# A nanobody against putative small nuclear ribonucleoprotein G-like protein 15

The surface that this nanobody covers on human putative small nuclear ribonucleoprotein G-like protein 15 consists mainly of β-strands and their connecting loops. It offers exposed backbone for hydrogen bonding and a hydrophobic patch bordered by acidic and basic side chains. Every structure and binding outcome described here is computed rather than measured.

Target sequence: MSKAHPPELKKFTDKKFSLKLNGGRHVQGILRGFDPFMNLVIDECVEMATSGQQKNIGMVEIRGNSIIMLEALERV

Starting nanobody: QVQLQESGGGLVQPGGSLRLSCAASGFTDNRTPMSWVRQAPGEGREWVSVISWDGGTPYYVDSVKGRFTIARDNVKNTLYLLMDSLKSDDTAVYYCAKRDGSDPDYRKLYWGQGTQVTVSS

In silico complex, binder last:
Amino acid sequence: MSKAHPPELKKFTDKKFSLKLNGGRHVQGILRGFDPFMNLVIDECVEMATSGQQKNIGMVEIRGNSIIMLEALERV
Amino acid sequence: QVQLQESGGGLVQPGGSLRLSCAASGFTDNRTPMSWVRQAPGEGREWVSVISWDGGTPYYVDSVKGRFTIARDNVKNTLYLLMDSLKSDDTAVYYCAKRDGSDPDYRKLYWGQGTQVTVSS
């Protein structure tokens, strides 16, 4: 996926996102920022297992190379 | 216990200078990048500068290039931000941030309490 530094990503700051990561991993949280390499800072991050079990992981930087898909869960 | 402690903020007039410091301790991986991040009232957080542990070419956001310098002292585990030619738009709380952990897809991000920089005439 192309990962330019798009102005529209800045508009999603403080909005809740769902992220699909490598290896079928799935996290949700609040976007707080990003760097030029699309590493994302996600707050209140929860990892969601396919079993339905949830793991709170707090504030994290998600590696840009790990992101397969991201989807806003709130309107901008 | 992971700790980040910022200091050096204050009130300064336009054109002035400040030096911010951040002491880091308790991290399991000291070789992760460190960053300065600022937040102005009513705004999102903005990555100001990032430096690797080996001091390679640092990243700076365009609005501070040529005015701010990031430096890192790995012996003291201390991060610095030298701010020159300060403008009112630089007014913000400045946070020190550092990653820790070994997960292949994410790293824990730790923040200090922040230090206030106010540029006002």

Residues are numbered sequentially along each chain, without an antibody numbering scheme. The binder's CDR3 runs alongside target residues I57 to R63, while its framework residues W47 and W111 rest on target V41 and M59, respectively. Each mutant is built from and compared with the template, the best design so far, which is initially the starting nanobody.

## D105T and Y106M

In CDR3, D105 forms a salt bridge with target R25 and hydrogen bonds with target S66 and the R63 backbone, while Y106 lies against target I57, V60 and I62. With D105T and Y106M applied, predicted binding is greatly reduced. The mutant cannot be placed reliably on the target. Losing the charge, the aromatic ring or both could be responsible.

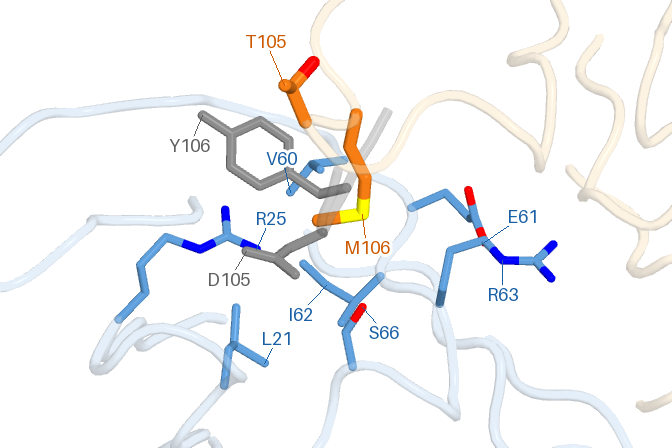
D105T and Y106M near target R25, V60, I62 and S66, with old side chains gray, new ones orange and target residues blue. Only one of the repeated predictions is pictured each time, with dashes for its possible hydrogen bonds; the text follows the consensus of the predictions, so the two can differ.

## N30S and P104E

N30 in CDR1 has no stable contact, and P104 in CDR3 only grazes target R25, R63 and S66. After N30S and P104E, the binder is expected to hold on about as tightly as the template, which is retained. E104 adds a backbone hydrogen bond to target R63, apparently with little net benefit.

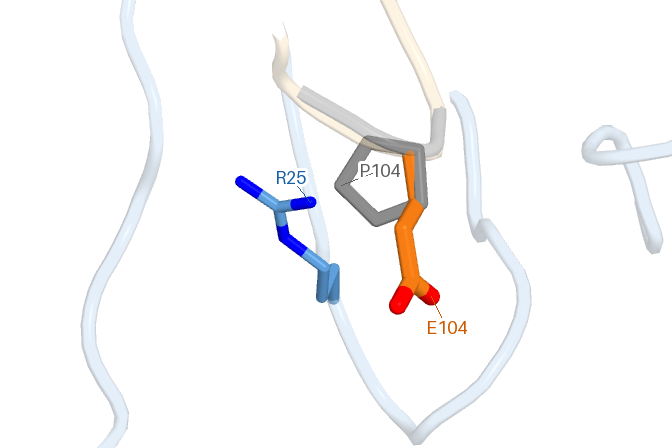
P104E beside target R25.

## P104D and R107S

This mutant replaces the loosely engaged P104 along with R107, which pairs with the backbone of target E61 and sits near the like-charged target R63. Predicted affinity with P104D and R107S is essentially flat. S107 keeps the backbone pairing and hydrogen bonds to target R63, while D104 remains peripheral. Removing the repulsion seems insufficient in this combination.

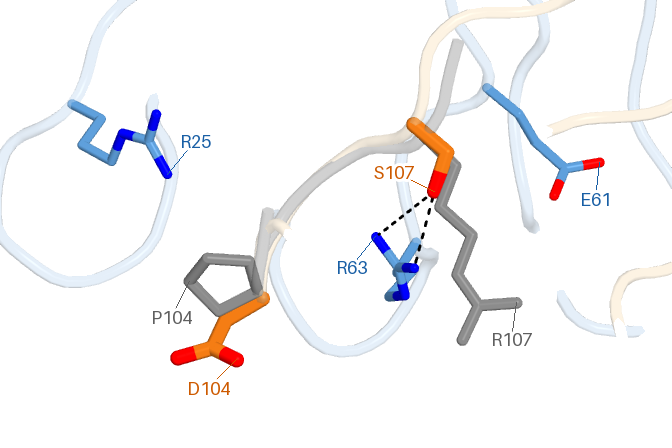
P104D and R107S near target R25, E61 and R63.

## P58L

P58 in CDR2 makes no lasting contact with the target. When it comes to P58L, modelled binding gets better, and this mutant becomes the template. L58 meets target F37, as does binder V50, and binder W47 settles against target D35 and P36. Leucine probably helps form a hydrophobic surface around the phenylalanine of this target loop.

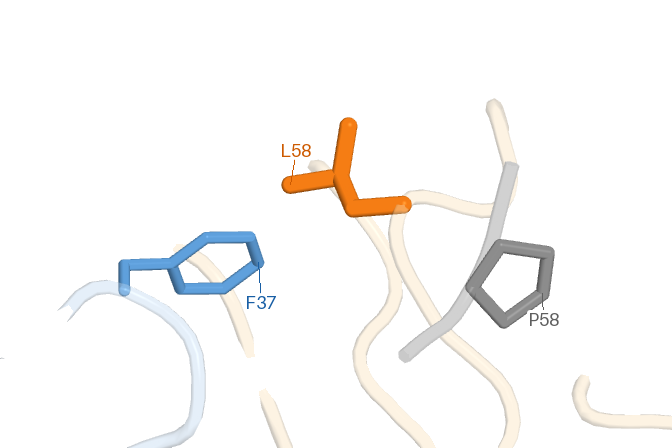
P58L beside target F37.

## Y106I and K108F

Y106 covers target I57, V60 and I62, whereas K108 merely brushes target I57, M59 and V60. The complex bearing Y106I and K108F is predicted to be looser than the template's. I106 keeps the tyrosine's partners and adds target L21 and R25, but F108 remains marginal, and binder R99 loses a salt bridge to target D35. Extra hydrophobic contact need not mean a better fit, though neither mutation can be blamed individually.

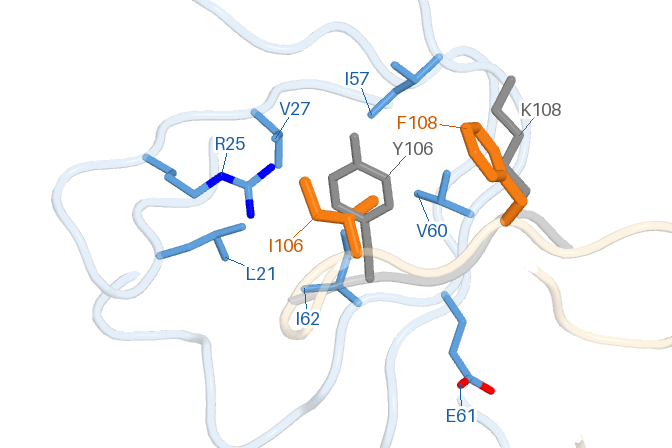
Y106I and K108F among target L21, R25, I57, V60 and I62.

## Y59M, R99K, P104N and L109G

Y59 in CDR2 rests on target P36, R99 in CDR3 bridges target D35 and E61, and P104 is peripheral. L109 contacts target V41, M59 and V60 and pairs with the M59 backbone. In the prediction, these mutations hurt binding severely. No dependable bound arrangement emerges. Glycine at 109 would remove packing and loosen the paired backbone, a plausible cause among several.

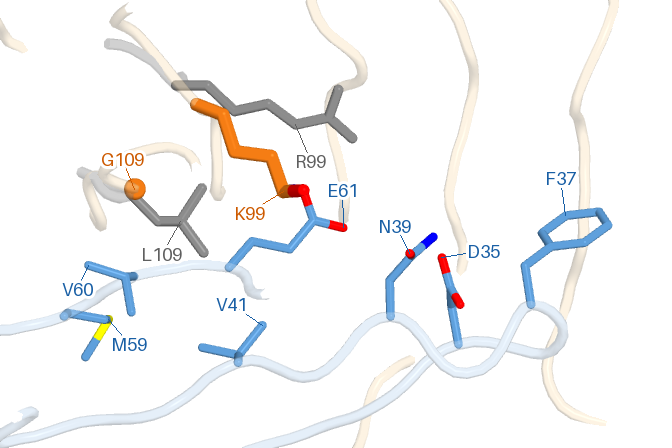
L109G and R99K near target D35, V41, M59, V60 and E61.

## P104E and R107F

P104 skims the target, and R107 holds the backbone of target E61 while placing its charge near target R63. With P104E and R107F applied, predicted binding is enhanced, and both join P58L in the template. E104 makes a backbone hydrogen bond to target R63. F107 preserves the backbone pairing and lies against that same arginine. Since mutants containing P104E or R107S were neutral earlier, replacing repulsion with aromatic packing is an attractive explanation, although R107F is not tested alone.

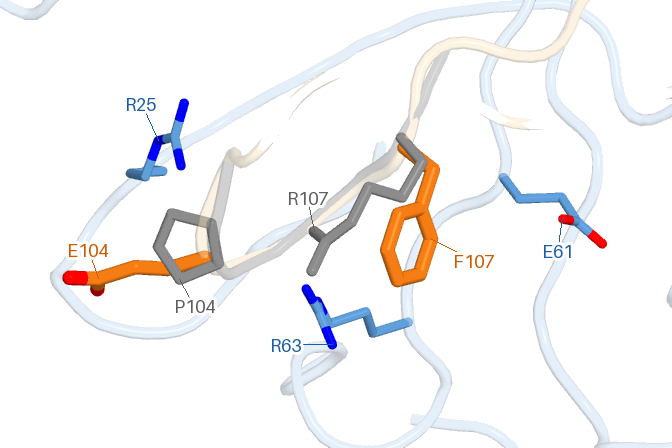
P104E and R107F near target R25, E61 and R63.

## K108W

In this template, K108 touches target I57 and hydrogen bonds to its backbone. After K108W, the modelled binder holds on about as tightly as before, and the mutation is set aside. W108 keeps both interactions and reaches target V60, but binder L109 loses its own contact with V60. The exchange may simply cancel out.

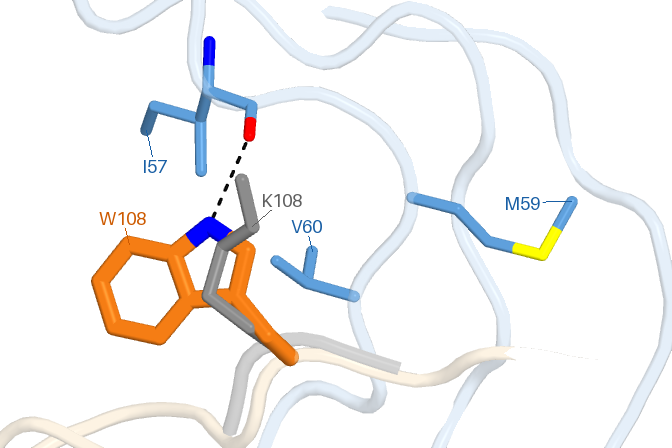
K108W beside target I57, M59 and V60.

## Y106R

Y106 occupies the patch formed by target I57, V60 and I62. Predicted affinity with Y106R is sharply down. The binder no longer has a credible placement, and here a single mutation is responsible. Arginine probably suits this site poorly because it puts a positive charge on hydrophobic residues, close to target R25 and R63.

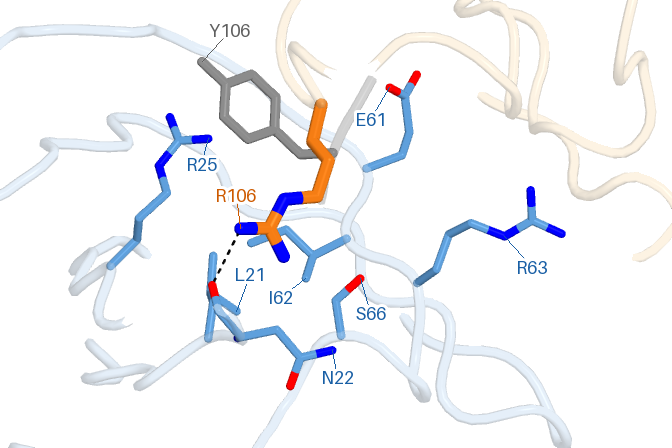
Y106R near target L21, R25, I62 and R63.

## D29S, W53P, R99G and K108W

D29 in CDR1 and W53 in CDR2 have no regular partners, while R99 bridges target D35 and E61 and K108 holds target I57. For this combination, computed binding gets slightly worse. G99 loses the salt bridges, W108 adds target V60, and binder L109 loses its packing against target M59 and V60. The missing arginine is a reasonable suspect, but this mutant does not separate the effects.

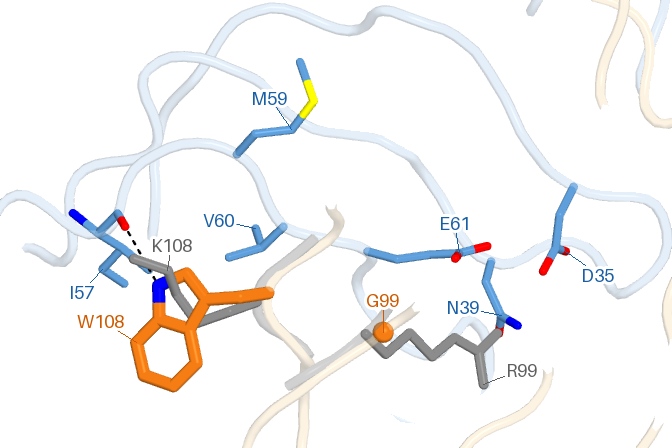
R99G and K108W near target D35, I57, V60 and E61.

## F107Y and K108I

F107 lies against target R63, and K108 bonds to the backbone of target I57. The complex bearing F107Y and K108I is expected to be slightly looser than the template's. Y107 preserves the phenylalanine's interactions and adds packing against target E61, whereas I108 makes only glancing contact. Isoleucine has no side-chain hydrogen bond donor, which may explain the small cost.

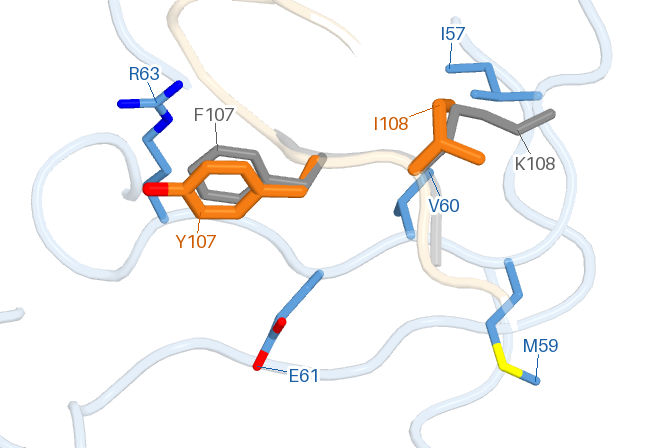
F107Y and K108I near target I57, V60, E61 and R63.

## N30S

N30 in CDR1 has no persistent partner on the target. On its own, N30S appears neutral in the prediction, and the template stays. S30 is equally unengaged, which fits the outcome, although binder Y59 gains a contact with target F37.

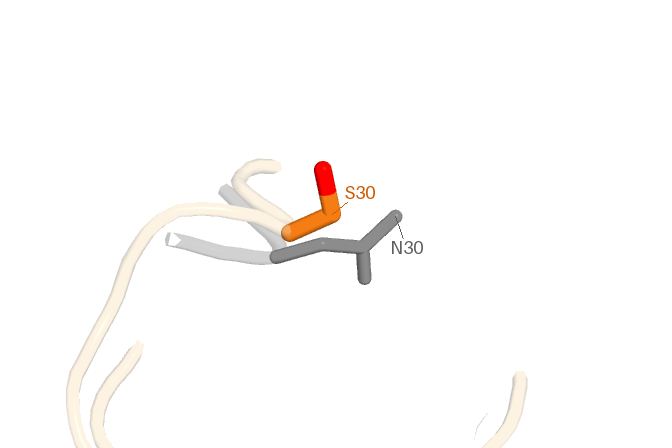
N30S, with no target residue close enough to be drawn.

## D103E

D103 in CDR3 forms a salt bridge with target R25 and a backbone hydrogen bond to target R63. With D103E applied, predicted binding is greatly reduced. E103 keeps the hydrogen bond but loses the salt bridge. The charge is unchanged, so the extra methylene probably carries the carboxylate out of position. Even a conservative mutation can be costly where geometry is tight.

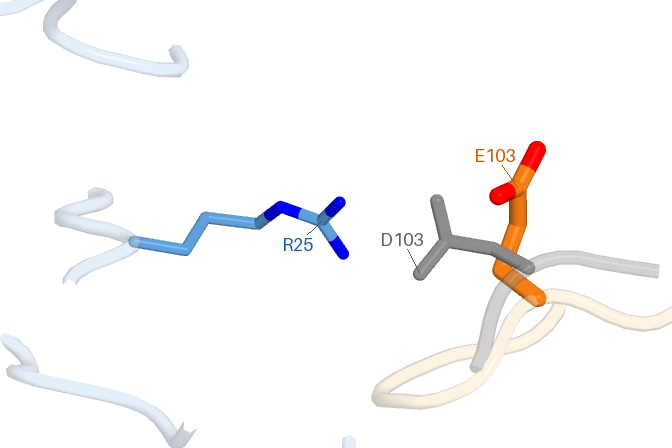
D103E beside target R25.

## R99G, Y106W, F107S and K108L

These CDR3 positions all engage the target: R99 at D35 and E61, Y106 at the hydrophobic patch, F107 at E61 and R63, and K108 at I57. After the four mutations, the binder is predicted to hold on far more loosely than the template. Its position is too uncertain to assign contacts. Lost salt bridges, lost packing and a bulkier ring at 106 could all contribute.

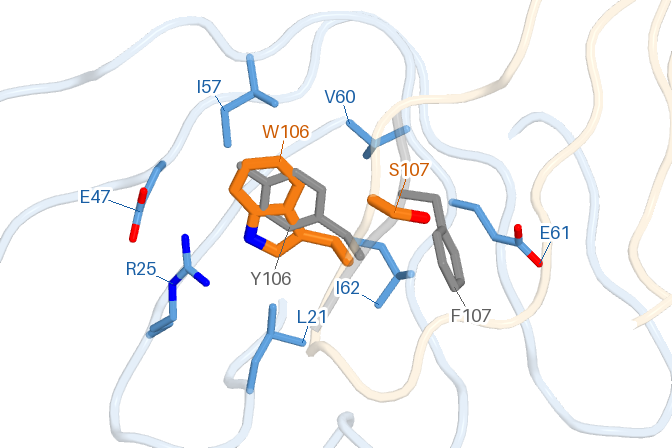
Y106W and F107S near target R25, I57, V60, E61 and I62.

## P33A and K108W

P33 in CDR1 lacks a stable contact, while K108 engages target I57. Computed affinity with P33A and K108W is roughly level, so neither is adopted. A33 stays unengaged, and W108 again adds target V60. Binder E104 and Y106 gain polar contacts with target R25 without evident benefit. The resemblance to K108W alone suggests that alanine is tolerated at 33.

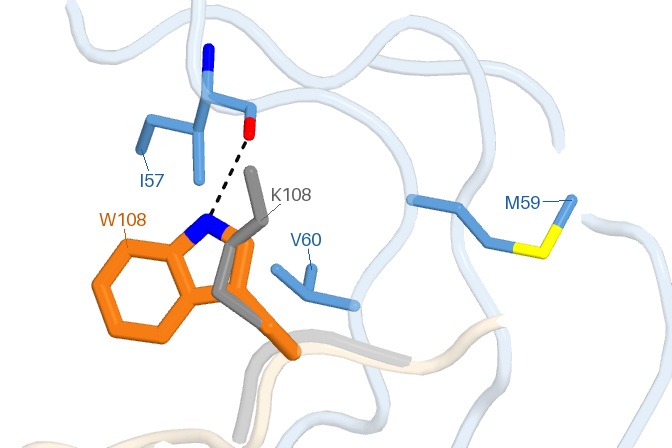
K108W near target I57, M59 and V60.

## R99G and K108W

R99 pairs with the acidic target residues D35 and E61, and K108 with target I57. When it comes to R99G with K108W, modelled binding gets much worse. W108 makes its usual contacts, but the salt bridges vanish, and binder W47 and V50 lose packing along target D35 to F37. Because K108W alone is neutral, the loss points to R99G. The contacts do not clearly explain why the same pair costs much less alongside D29S and W53P.

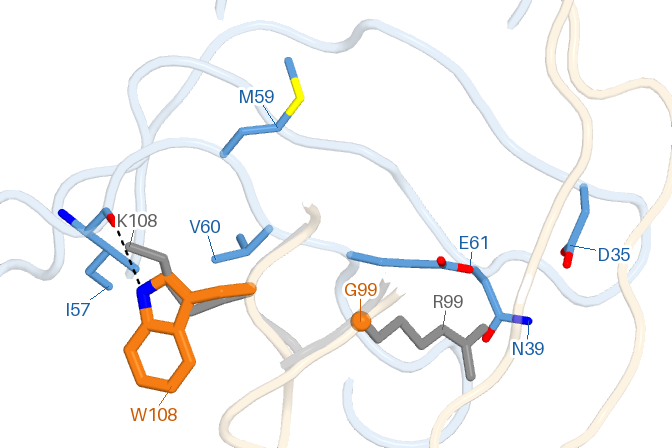
R99G and K108W beside target D35, N39, I57, V60 and E61.

## D29S, N30S, W53P and K108W

Of the residues replaced here, only K108 has a steady partner, target I57. The complex bearing these mutations is predicted to be slightly tighter, and all four enter the template. W108 keeps the hydrogen bond and takes over target V60 from binder L109, while S29, S30 and P53 make no stable contact. K108W and N30S are each neutral alone, and the contacts leave this small gain unexplained.

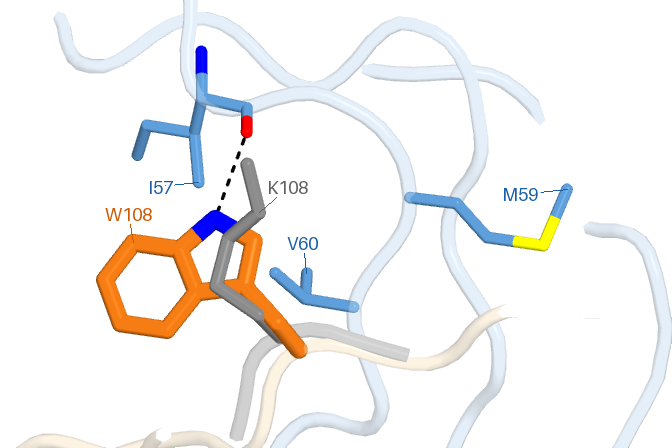
K108W alongside target I57, M59 and V60.

## T32S, R99E, F107S and W108E

T32 in CDR1 is unengaged, R99 bridges target D35 and E61, F107 covers target R63, and W108 contacts target I57 and V60. By prediction, this set hurts binding. E99 now faces the two target acids, S107 trades packing for a hydrogen bond to target R63, and E108 scarcely reaches the surface. Charge repulsion and reduced aromatic packing are both plausible causes.

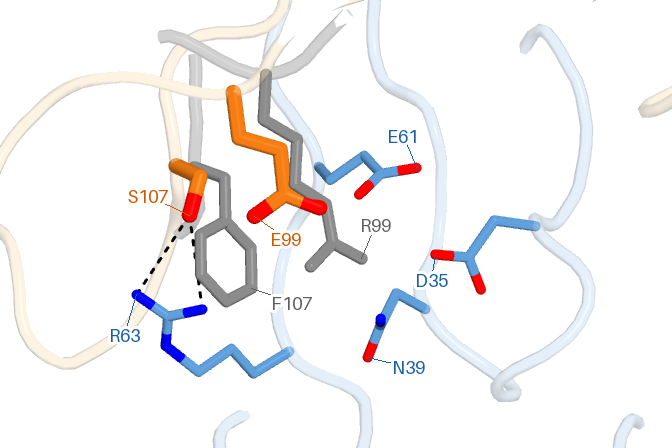
R99E and F107S near target D35, N39, E61 and R63.

## P33G, E104P, F107P and W108L

P33 has no regular partner, whereas E104, F107 and W108 hydrogen bond to target R63, E61 and I57, respectively. With these mutations applied, predicted binding is greatly reduced. The binder sits differently: G33 bonds to target E61, P104 and P107 only graze target R25 and K55, and L108 is disengaged. Proline lacks an amide hydrogen and restricts the backbone, so it may disrupt the CDR3 pairing, though no mutation is isolated.

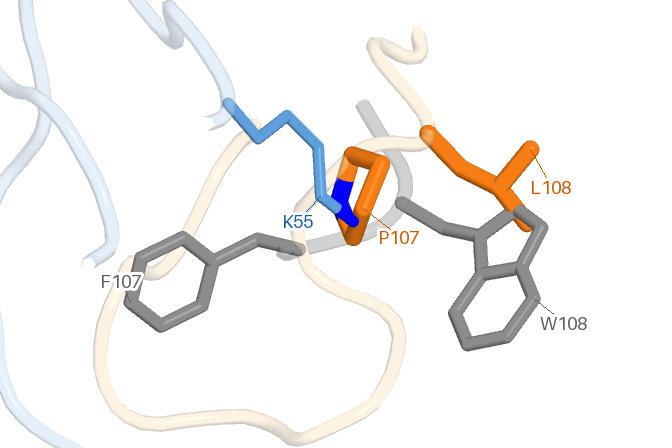
F107P and W108L near target K55, with the old binder laid onto the new pose.

## The resulting design

The best design carries D29S, N30S, W53P, P58L, P104E, R107F and K108W. It is predicted to bind far better than the starting nanobody, with moderate confidence in the modelled interface.

Final sequence: QVQLQESGGGLVQPGGSLRLSCAASGFTSSRTPMSWVRQAPGEGREWVSVISPDGGTLYYVDSVKGRFTIARDNVKNTLYLLMDSLKSDDTAVYYCAKRDGSDEDYFWLYWGQGTQVTVSS

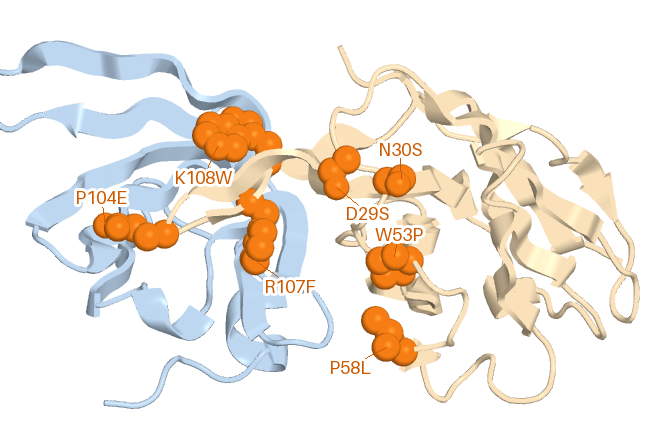
The whole final complex, with the target pale blue, the binder pale orange and side chains that differ from the start as orange spheres.

## What this target wants from a binder

The predictions favor a CDR3 whose backbone at 105, 107 and 109 pairs with target R63, E61 and M59. Along this stretch they favor tyrosine at 106 for the hydrophobic patch, phenylalanine at 107 against target R63, and lysine or tryptophan at 108, either of which can donate a hydrogen bond to the backbone of target I57. Binder D105 and L109 also appear worth keeping, although they are changed only in combinations.

Complementary charges flank this core. The predictions prefer aspartate over glutamate at 103, facing target R25, and arginine at 99, facing target D35 and E61. Outside CDR3, binder W47, V50 and Y59 cover target F34 to F37, and W111 covers target V41 and M59. Leucine at 58 is favored, perhaps partly through its neighbors, since its own contact with target F37 does not persist in the final model.

The clearest changes to avoid are arginine at 106, glutamate at 103 and glycine at 99. Combined mutants also argue against an acid at 99, proline at 107 and glycine at 109, which would be expected to upset the charge matching or backbone pairing on which the modelled interface rests.